# Tuning a minibinder against the UPF0102 protein DDY70_00505

The surface this binder covered had three parts: a helical stretch near the target's N-terminus, a run of beta strand, and a later helix carrying phenylalanine and arginine. The target was the UPF0102 protein DDY70_00505 from Eubacteriales, or possibly one domain of it. Every structure and outcome here came from computation, and nothing was measured.

Target sequence: MKILDLLTPKRITGNYGEKQAAKYLRRHGYKILARNYVAAGAEIDLVARTRDTTVFVEVKTRREGHESPCEPRPASAVTPEKQRKIISAARAFMRRERAVSRLRFDIAEVILYDEKKPKVKEIRHLISAFSLDTAYQR

Starting minibinder, 78 residues: DDDKDKIPLPPIILRNPDDPNEFFLFKFAYRKRTGLYEMTASRLYIDSSGLVRAEPIDSTKSMDLPEFEKLLRELRSQ

Computed backbone of the complex, before any changes:
Amino acid sequence: MKILDLLTPKRITGNYGEKQAAKYLRRHGYKILARNYVAAGAEIDLVARTRDTTVFVEVKTRREGHESPCEPRPASAVTPEKQRKIISAARAFMRRERAVSRLRFDIAEVILYDEKKPKVKEIRHLISAFSLDTAYQR
Amino acid sequence: DDDKDKIPLPPIILRNPDDPNEFFLFKFAYRKRTGLYEMTASRLYIDSSGLVRAEPIDSTKSMDLPEFEKLLRELRSQ
Repeated sequence: MKILDLLTPKRITGNYGEKQAAKYLRRHGYKILARNYVAAGAEIDLVARTRDTTVFVEVKTRREGHESPCEPRPASAVTPEKQRKIISAARAFMRRERAVSRLRFDIAEVILYDEKKPKVKEIRHLISAFSLDTAYQR
Repeated sequence: DDDKDKIPLPPIILRNPDDPNEFFLFKFAYRKRTGLYEMTASRLYIDSSGLVRAEPIDSTKSMDLPEFEKLLRELRSQ
């Protein structure tokens, strides 16, 4: 087994997008609690807090001109299987918190200019992008 | 503020079995505010000028104690 197989690889553009999403959330009143949180066989890109709500954020980075994975609906960007995995990891996070808070699952779509050097054009914060209802719908 | 929340833990260095001039540095920390463990991995190598270089392999990851202990066991078995 190669040692690098133990790591979840991220591309440079994806790392940049996650950093910019975290920055955006901080500017909008969120406290970042964790980045790349690993639990229950899954990874949550960002865990944030606002007032009485803990928010689990999936970051989707794309260049302008490419199809948005968040159309026709934000939940389309995350498969039901991935939604269930994220929810399981979120429950693991919440068990350790002991605090009573609401849970919310968001998507942050980071749109970059179509240029060689990464540069943010726009960040779309898609609040309540999915839920238990969408993850377990048959 | 960020530095005061962070307790560094002993790192692990592993040799790349496929390249004797390359090592992997795993750095760990404990975050007091959240109770989470963090891991960062880097590639260490000697460049053509003879200098030791470190390049990040991936972003920092956060995990609870059980997942952290699992990671340590896997790394130490290498």

A script chose the mutations, all in the binder. Each variant was built on the current lead, meaning the best design so far, and compared with it.

## R33K and Q78M

The computed result for R33K with Q78M was essentially unaltered binding. Binder Arg33, in a loop, had sat near the like charge of target Lys31, while lysine made no lasting contact. At the binder's tail, methionine rested on target Ile3 just as glutamine had. Binder Met39 gained target Leu6, but binder Leu14 and Phe24 lost target Ile3. The starting design remained the lead.

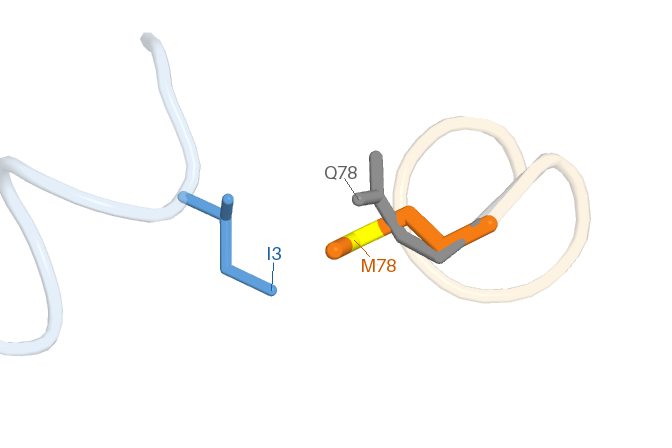
Q78M beside target Ile3, with the old binder overlaid on the new pose; in the close-ups, old side chains are gray, new ones orange and target residues blue. Each close-up shows one of several predicted models, with close polar atoms joined by dashes; the text goes by what most predictions agree on, which may be fewer bonds.

## F26Q and D58Q

The F26Q and D58Q variant was predicted to bind less tightly than the current lead, and it had no reliable placement on the target. Binder Phe26 had projected from a strand onto target Ile3 and Leu7, whereas loop residue Asp58 only grazed the surface. Replacing an aromatic ring with a polar amide against those greasy side chains was the likelier problem, though the pair was not separated. Both were dropped.

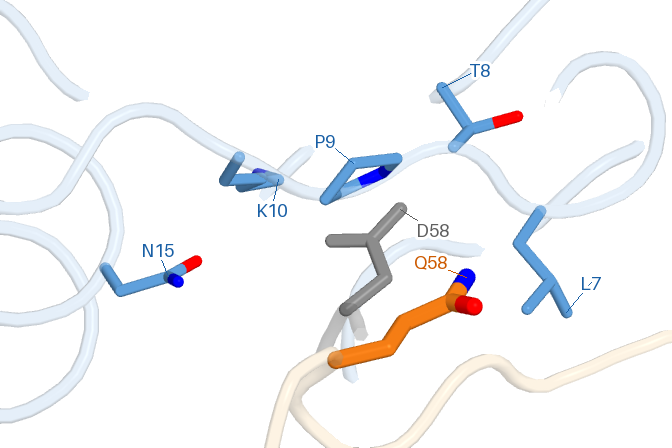
D58Q with target Leu7, Thr8, Pro9, Lys10 and Asn15.

## K61R and E74Q

Adopting K61R and E74Q would have left predicted binding about level. Binder Lys61, on a strand, had touched target Thr8 and Val38 and formed a salt bridge with Glu43. Arginine kept only Val38 and came near the positive target Arg11. Binder Gln74 gave up glutamate's contact with target Leu6, while binder Leu36 gained target Phe93. The salt bridge seemed dispensable, but neither mutation was kept.

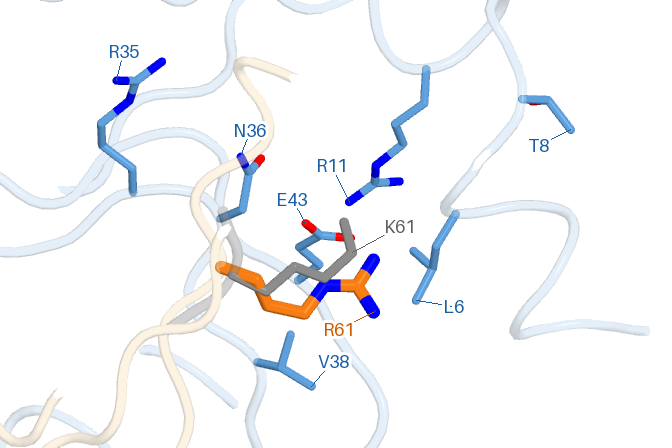
K61R among target Leu6, Thr8, Arg11, Arg35, Asn36, Val38 and Glu43.

## R33A and M63A

With R33A and M63A, predicted affinity fell, and the pair was discarded. No trustworthy pose emerged. Binder Arg33 had offered only a like-charge approach to target Lys31, and binder Met63 merely brushed target Tyr37 and Val38, so the contacts did not explain the loss. Methionine may have been supporting the binder's own strand.

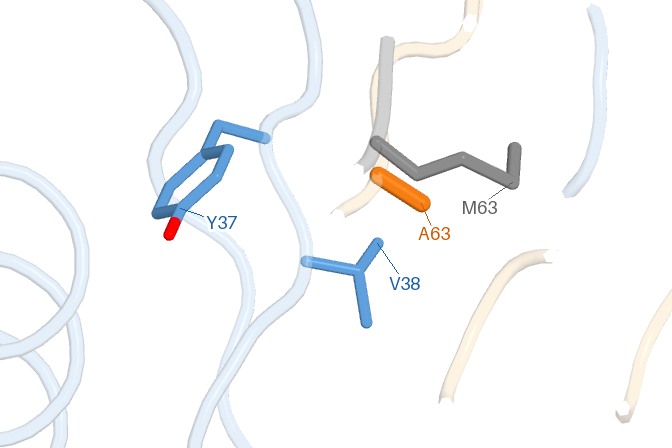
M63A near target Tyr37 and Val38.

## L36A and D64E

For L36A with D64E, the computed verdict was a loss, with the binding mode left uncertain. Both binder residues had met the same target pair, Tyr37 and Arg96. Leu36 leaned on them from a strand, while Asp64, in a loop, hydrogen-bonded to the tyrosine and formed a salt bridge with the arginine. Alanine removes bulk and glutamate moves the charge outward, so either could have spoiled the fit. The lead was unchanged.

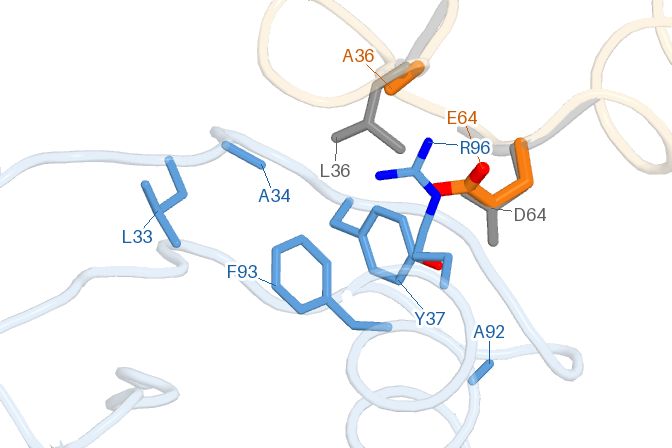
D64E and L36A overlaid on the earlier design's pose, with target Leu33, Ala34, Tyr37, Ala92, Phe93 and Arg96.

## S62H

Put simply, S62H made the modelled binder stick less tightly, and no dependable pose was found. Binder Ser62 had paired its backbone with target Asn36 and Val38, as neighbouring strands do, and hydrogen-bonded to the backbone of target Arg35. A histidine ring was probably too bulky for such a close seam. Serine stayed.

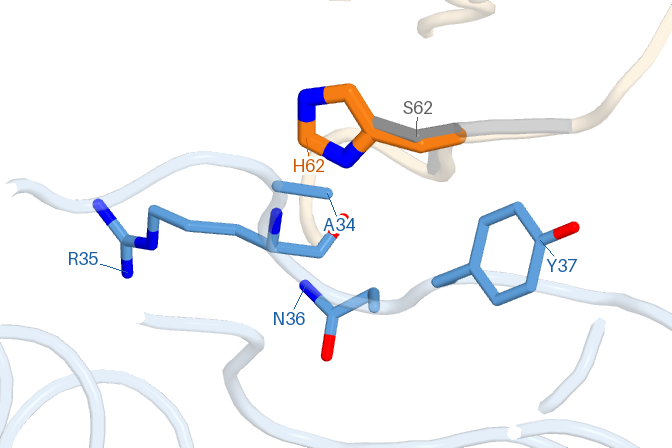
S62H overlaid on the earlier design's pose, with target Ala34, Arg35, Asn36 and Tyr37.

## F24I and T60L

Computed binding for F24I with T60L was about the same as the current lead's. Binder Phe24 had lain against target Ile3 and Leu4, and isoleucine found another hydrophobic partner in target Leu7. Binder Leu60 preserved threonine's backbone hydrogen bond to target Asn36, a contact that does not directly involve the side chain. Neither was carried forward.

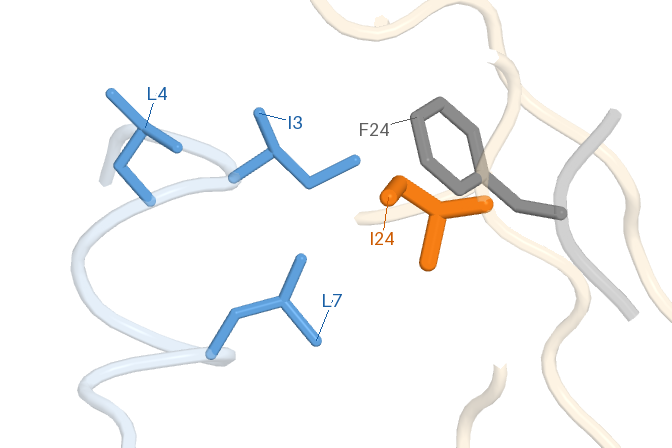
F24I with target Ile3, Leu4 and Leu7.

## S59T and D64T

The complex carrying S59T and D64T was predicted to be weaker than the current lead's, and its geometry was unreliable. Binder Ser59 had only skimmed target Asn15 and Asn36. Threonine at binder position 64 lacked the charge for aspartate's salt bridge with target Arg96, a plausible cause, although S59T may have contributed. Both were set aside.

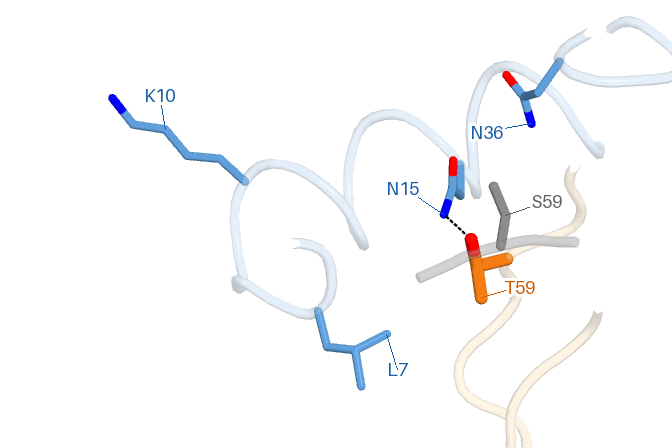
S59T near target Leu7, Lys10, Asn15 and Asn36.

## T34P and D64N

Taking T34P and D64N forward would have meant weaker predicted binding, so the lead stood. The variant could not be placed with confidence. Binder Thr34 had made a backbone hydrogen bond to target Arg96, and proline could have distorted that loop. Asparagine resembles binder Asp64 in shape but cannot form its salt bridge to the same arginine. Every Asp64 replacement had now fared worse, though always alongside another mutation.

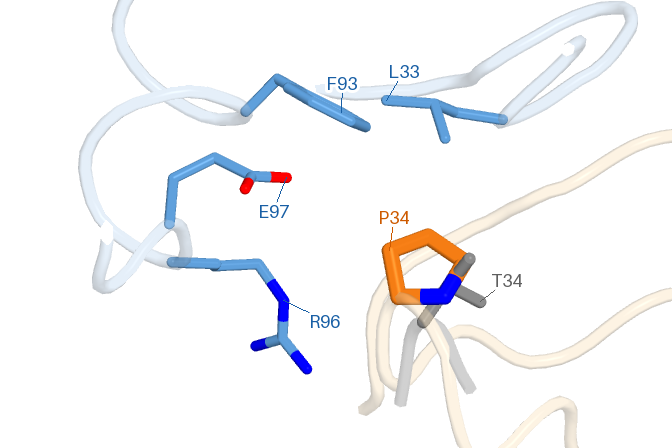
T34P with target Leu33, Phe93, Arg96 and Glu97.

## K61W

With K61W, predicted affinity rose, and this variant became the current lead. Tryptophan gave up lysine's contacts with target Thr8, Val38 and Glu43 and settled against target Leu6 and Asn36. The pose shifted too. Binder Asp58 reached target Lys19, and binder Glu74 and Leu75 engaged target Ile3, which Leu14, Phe24 and Gln78 let go. A broad aromatic face apparently suited this spot better than the positive charge of lysine or arginine.

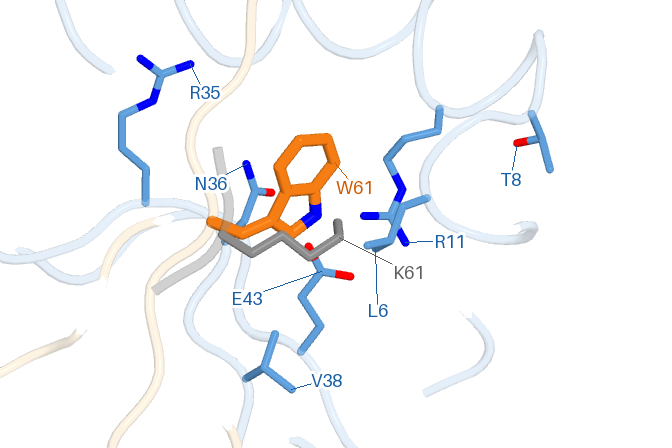
K61W among target Leu6, Thr8, Arg11, Arg35, Asn36, Val38 and Glu43.

## T34I and E67V

The computed verdict on T34I with E67V was a gain, and both joined the lead. Binder Ile34 exchanged threonine's backbone bond to target Arg96 for hydrophobic contact with target Leu33 and Phe93. On the binder's helix, Val67 kept glutamate's contact with target Val38 but not Ala39. Binder Arg31 also bonded to the backbone of target Leu33, and the like-charge approach between binder Arg33 and target Lys31 disappeared. Both mutations set nonpolar side chains against nonpolar partners, so either may have helped.

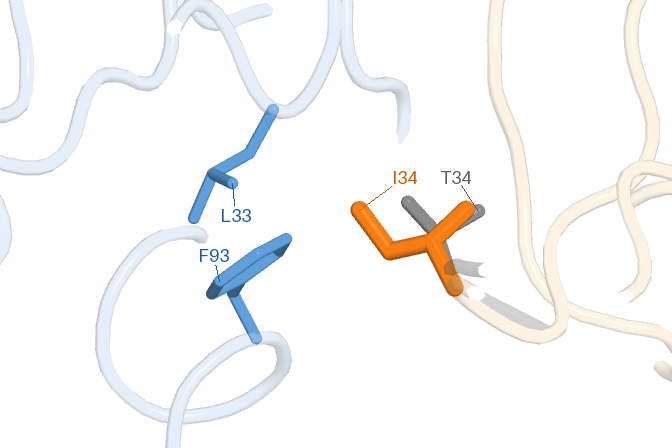
T34I with target Leu33 and Phe93.

## L14V and L71W

In short, L14V with L71W made the binder stick more tightly in the model, giving a new lead. Neither leucine nor valine at binder position 14 held a persistent contact. Binder Leu71, on the helix, had touched only target Ile3, whereas tryptophan spanned target Ile3, Leu6 and Val38 and hydrogen-bonded to the backbone of Met1. Bridging the target's N-terminal helix and its strand was the likelier source of the gain, though it was not tested alone.

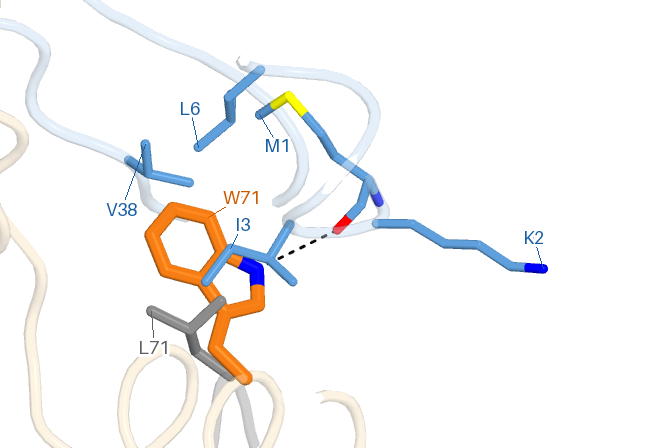
L71W with target Met1, Lys2, Ile3, Leu6 and Val38.

## A41I and D58P

For A41I with D58P, the calculation gave tighter binding, and both were carried forward. Binder Ala41, on a strand, had scarcely reached target Leu7, while isoleucine nestled against both Leu6 and Leu7. Binder Pro58 surrendered aspartate's salt bridge to target Lys19 and made no regular contact. Binder Gln78 picked up target Leu4 as Pro17, Phe24 and Phe26 lost it. Better hydrophobic filling, a stiffer loop or both may have outweighed the lost charge pair.

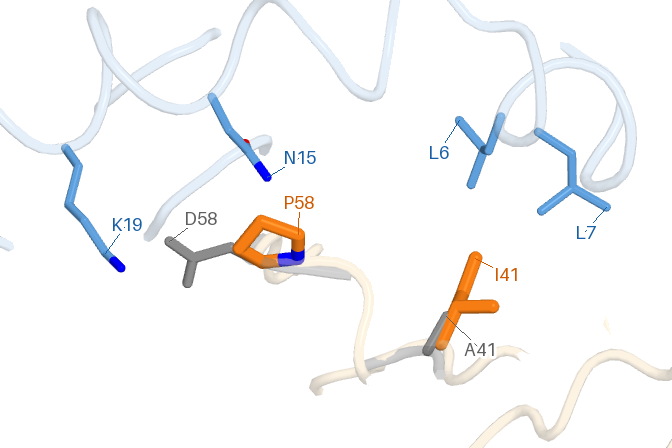
D58P and A41I with target Leu6, Leu7, Asn15 and Lys19.

## F28L and S59N

The F28L and S59N variant was expected to bind less tightly than the current lead and was not kept. Binder Phe28 had just brushed target Ile3, and leucine lost that touch. Binder Asn59 skimmed more of the target than serine had, without a firm hold. Binder Arg31 also lost its bond to the backbone of target Leu33, perhaps because the smaller residue at 28 unsettled their shared strand.

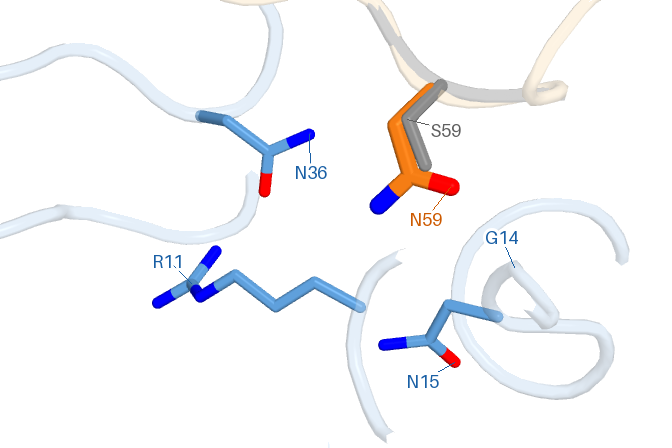
S59N near target Arg11, Gly14, Asn15 and Asn36.

## F24E

Had F24E gone ahead, predicted binding would have been far weaker, so phenylalanine stayed. The variant had no credible pose. Binder Phe24 had rested on target Leu7, and glutamate would bring a charge into that oily patch. Since isoleucine had been tolerated here in an earlier design, the position seemed to need hydrophobicity more than a ring.

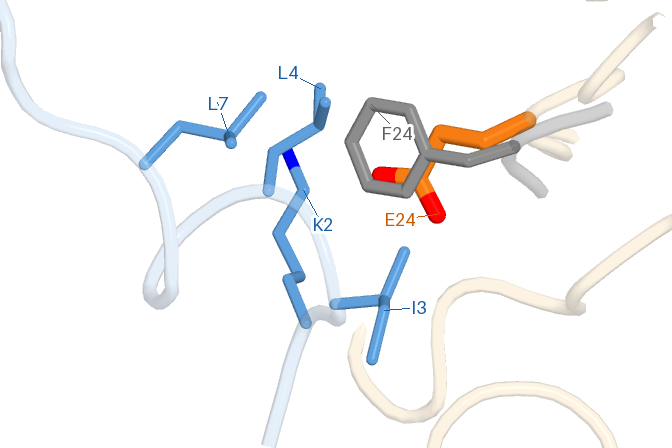
F24E with target Lys2, Ile3, Leu4 and Leu7.

## I57V and P58I

With I57V and P58I, predicted affinity stayed about where it was, and the lead was retained. Binder Ile58 took over Ile57's contact with target Ile12. The backbones of Val57 and Ile58 also bonded to target Lys19 and Asn15, respectively. Binder Ile34 and Leu36 gained target Phe93, while Asp64 no longer lay against target Tyr37. The loop seemed able to cover the same hydrophobic spot from either position.

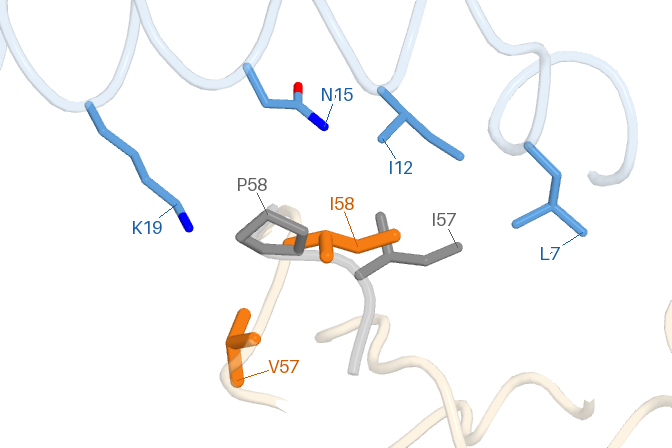
P58I and I57V with target Leu7, Ile12, Asn15 and Lys19.

## R31K and Q78D

The predicted verdict for R31K with Q78D was a loss, and both were dropped. Lysine kept binder Arg31's charge but not its hydrogen bond to the backbone of target Leu33, possibly for lack of reach. At the binder's tail, the shorter, charged Asp78 hardly met target Leu4, which glutamine had rested against. Either loss could have mattered.

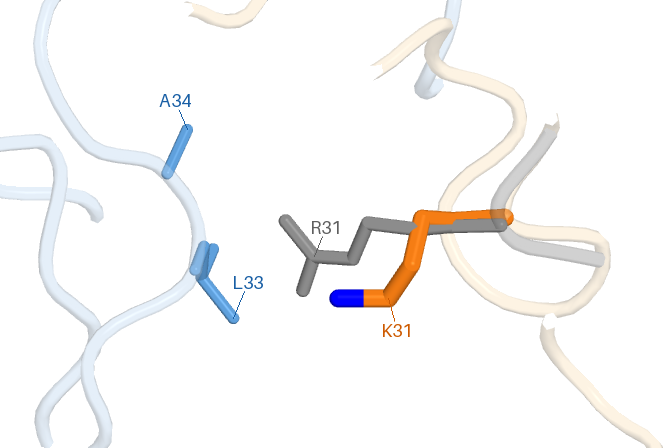
R31K near target Leu33 and Ala34.

## L75Y

Simply put, L75Y loosened the binder's predicted grip, so leucine stayed. Tyrosine still touched target Ile3 from the binder's helix, but binder Trp71 no longer lay against target Met1, and binder Gln78 lost target Leu4. The larger ring probably crowded its neighbours away from the target's N-terminus.

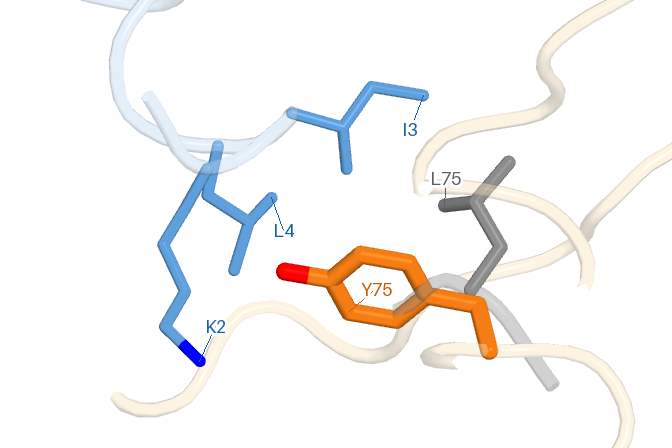
L75Y with target Lys2, Ile3 and Leu4.

## T60I and V67A

Computed binding for T60I with V67A was far weaker, and neither was kept. In the current lead, binder Thr60 lay against target Arg35 and hydrogen-bonded to it. Isoleucine kept only the backbone bond to target Asn36, while binder Ala67 still touched target Val38 with less bulk. Binder Asp64 moved from target Tyr37 to Val38 and Ala39, and binder Arg31 lost target Leu33. Leucine had been tolerated at position 60 before the Arg35 contact appeared, so the hydroxyl may have mattered only in this later pose. V67A could equally have been responsible.

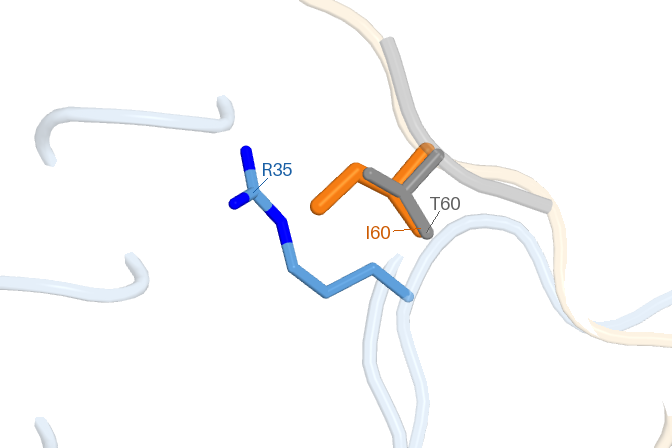
T60I beside target Arg35.

## The final design

The best design overall came from the A41I and D58P variant. It carried L14V, T34I, A41I, D58P, K61W, E67V and L71W, and was predicted to bind far better than the start, with a confidently modelled interface.

Final sequence: DDDKDKIPLPPIIVRNPDDPNEFFLFKFAYRKRIGLYEMTISRLYIDSSGLVRAEPIPSTWSMDLPVFEKWLRELRSQ

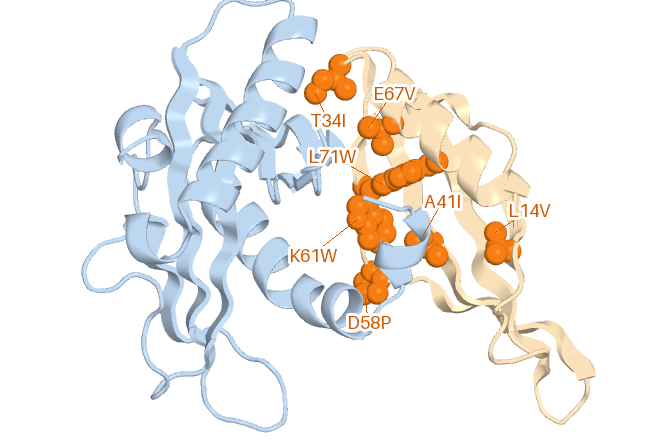
The whole final complex, with the target in pale blue, the binder in pale orange and side chains that differ from the start as orange spheres.

## What this target wants from a binder

The predictions favored hydrophobic cover for target Ile3, Leu6, Leu7 and Val38. Binder Phe24, Phe26, Ile41, Val67 and Leu75 supplied it, along with tryptophans at 61 and 71. Of the gains, only K61W was isolated. At the margins, binder Ile34 covered target Leu33 and binder Ile57 covered target Ile12.

They also favored close backbone pairing with target residues 35 to 38, through a small serine at binder position 62. Around that seam, the preferred design kept binder Leu36 and Asp64 against target Tyr37 and Arg96, Thr60 against target Arg35, and Arg31 reaching the backbone of target Leu33. The evidence for these supporting residues came from paired mutations.

The clearest things to avoid were a negative charge at binder position 24 and bulky rings at 62 or 75. A polar residue at 26 and any replacement of Asp64 also looked unfavorable. Salt bridges to target Glu43 and Lys19 proved expendable in the models, which preferred well-fitted nonpolar contact around an intact strand pairing.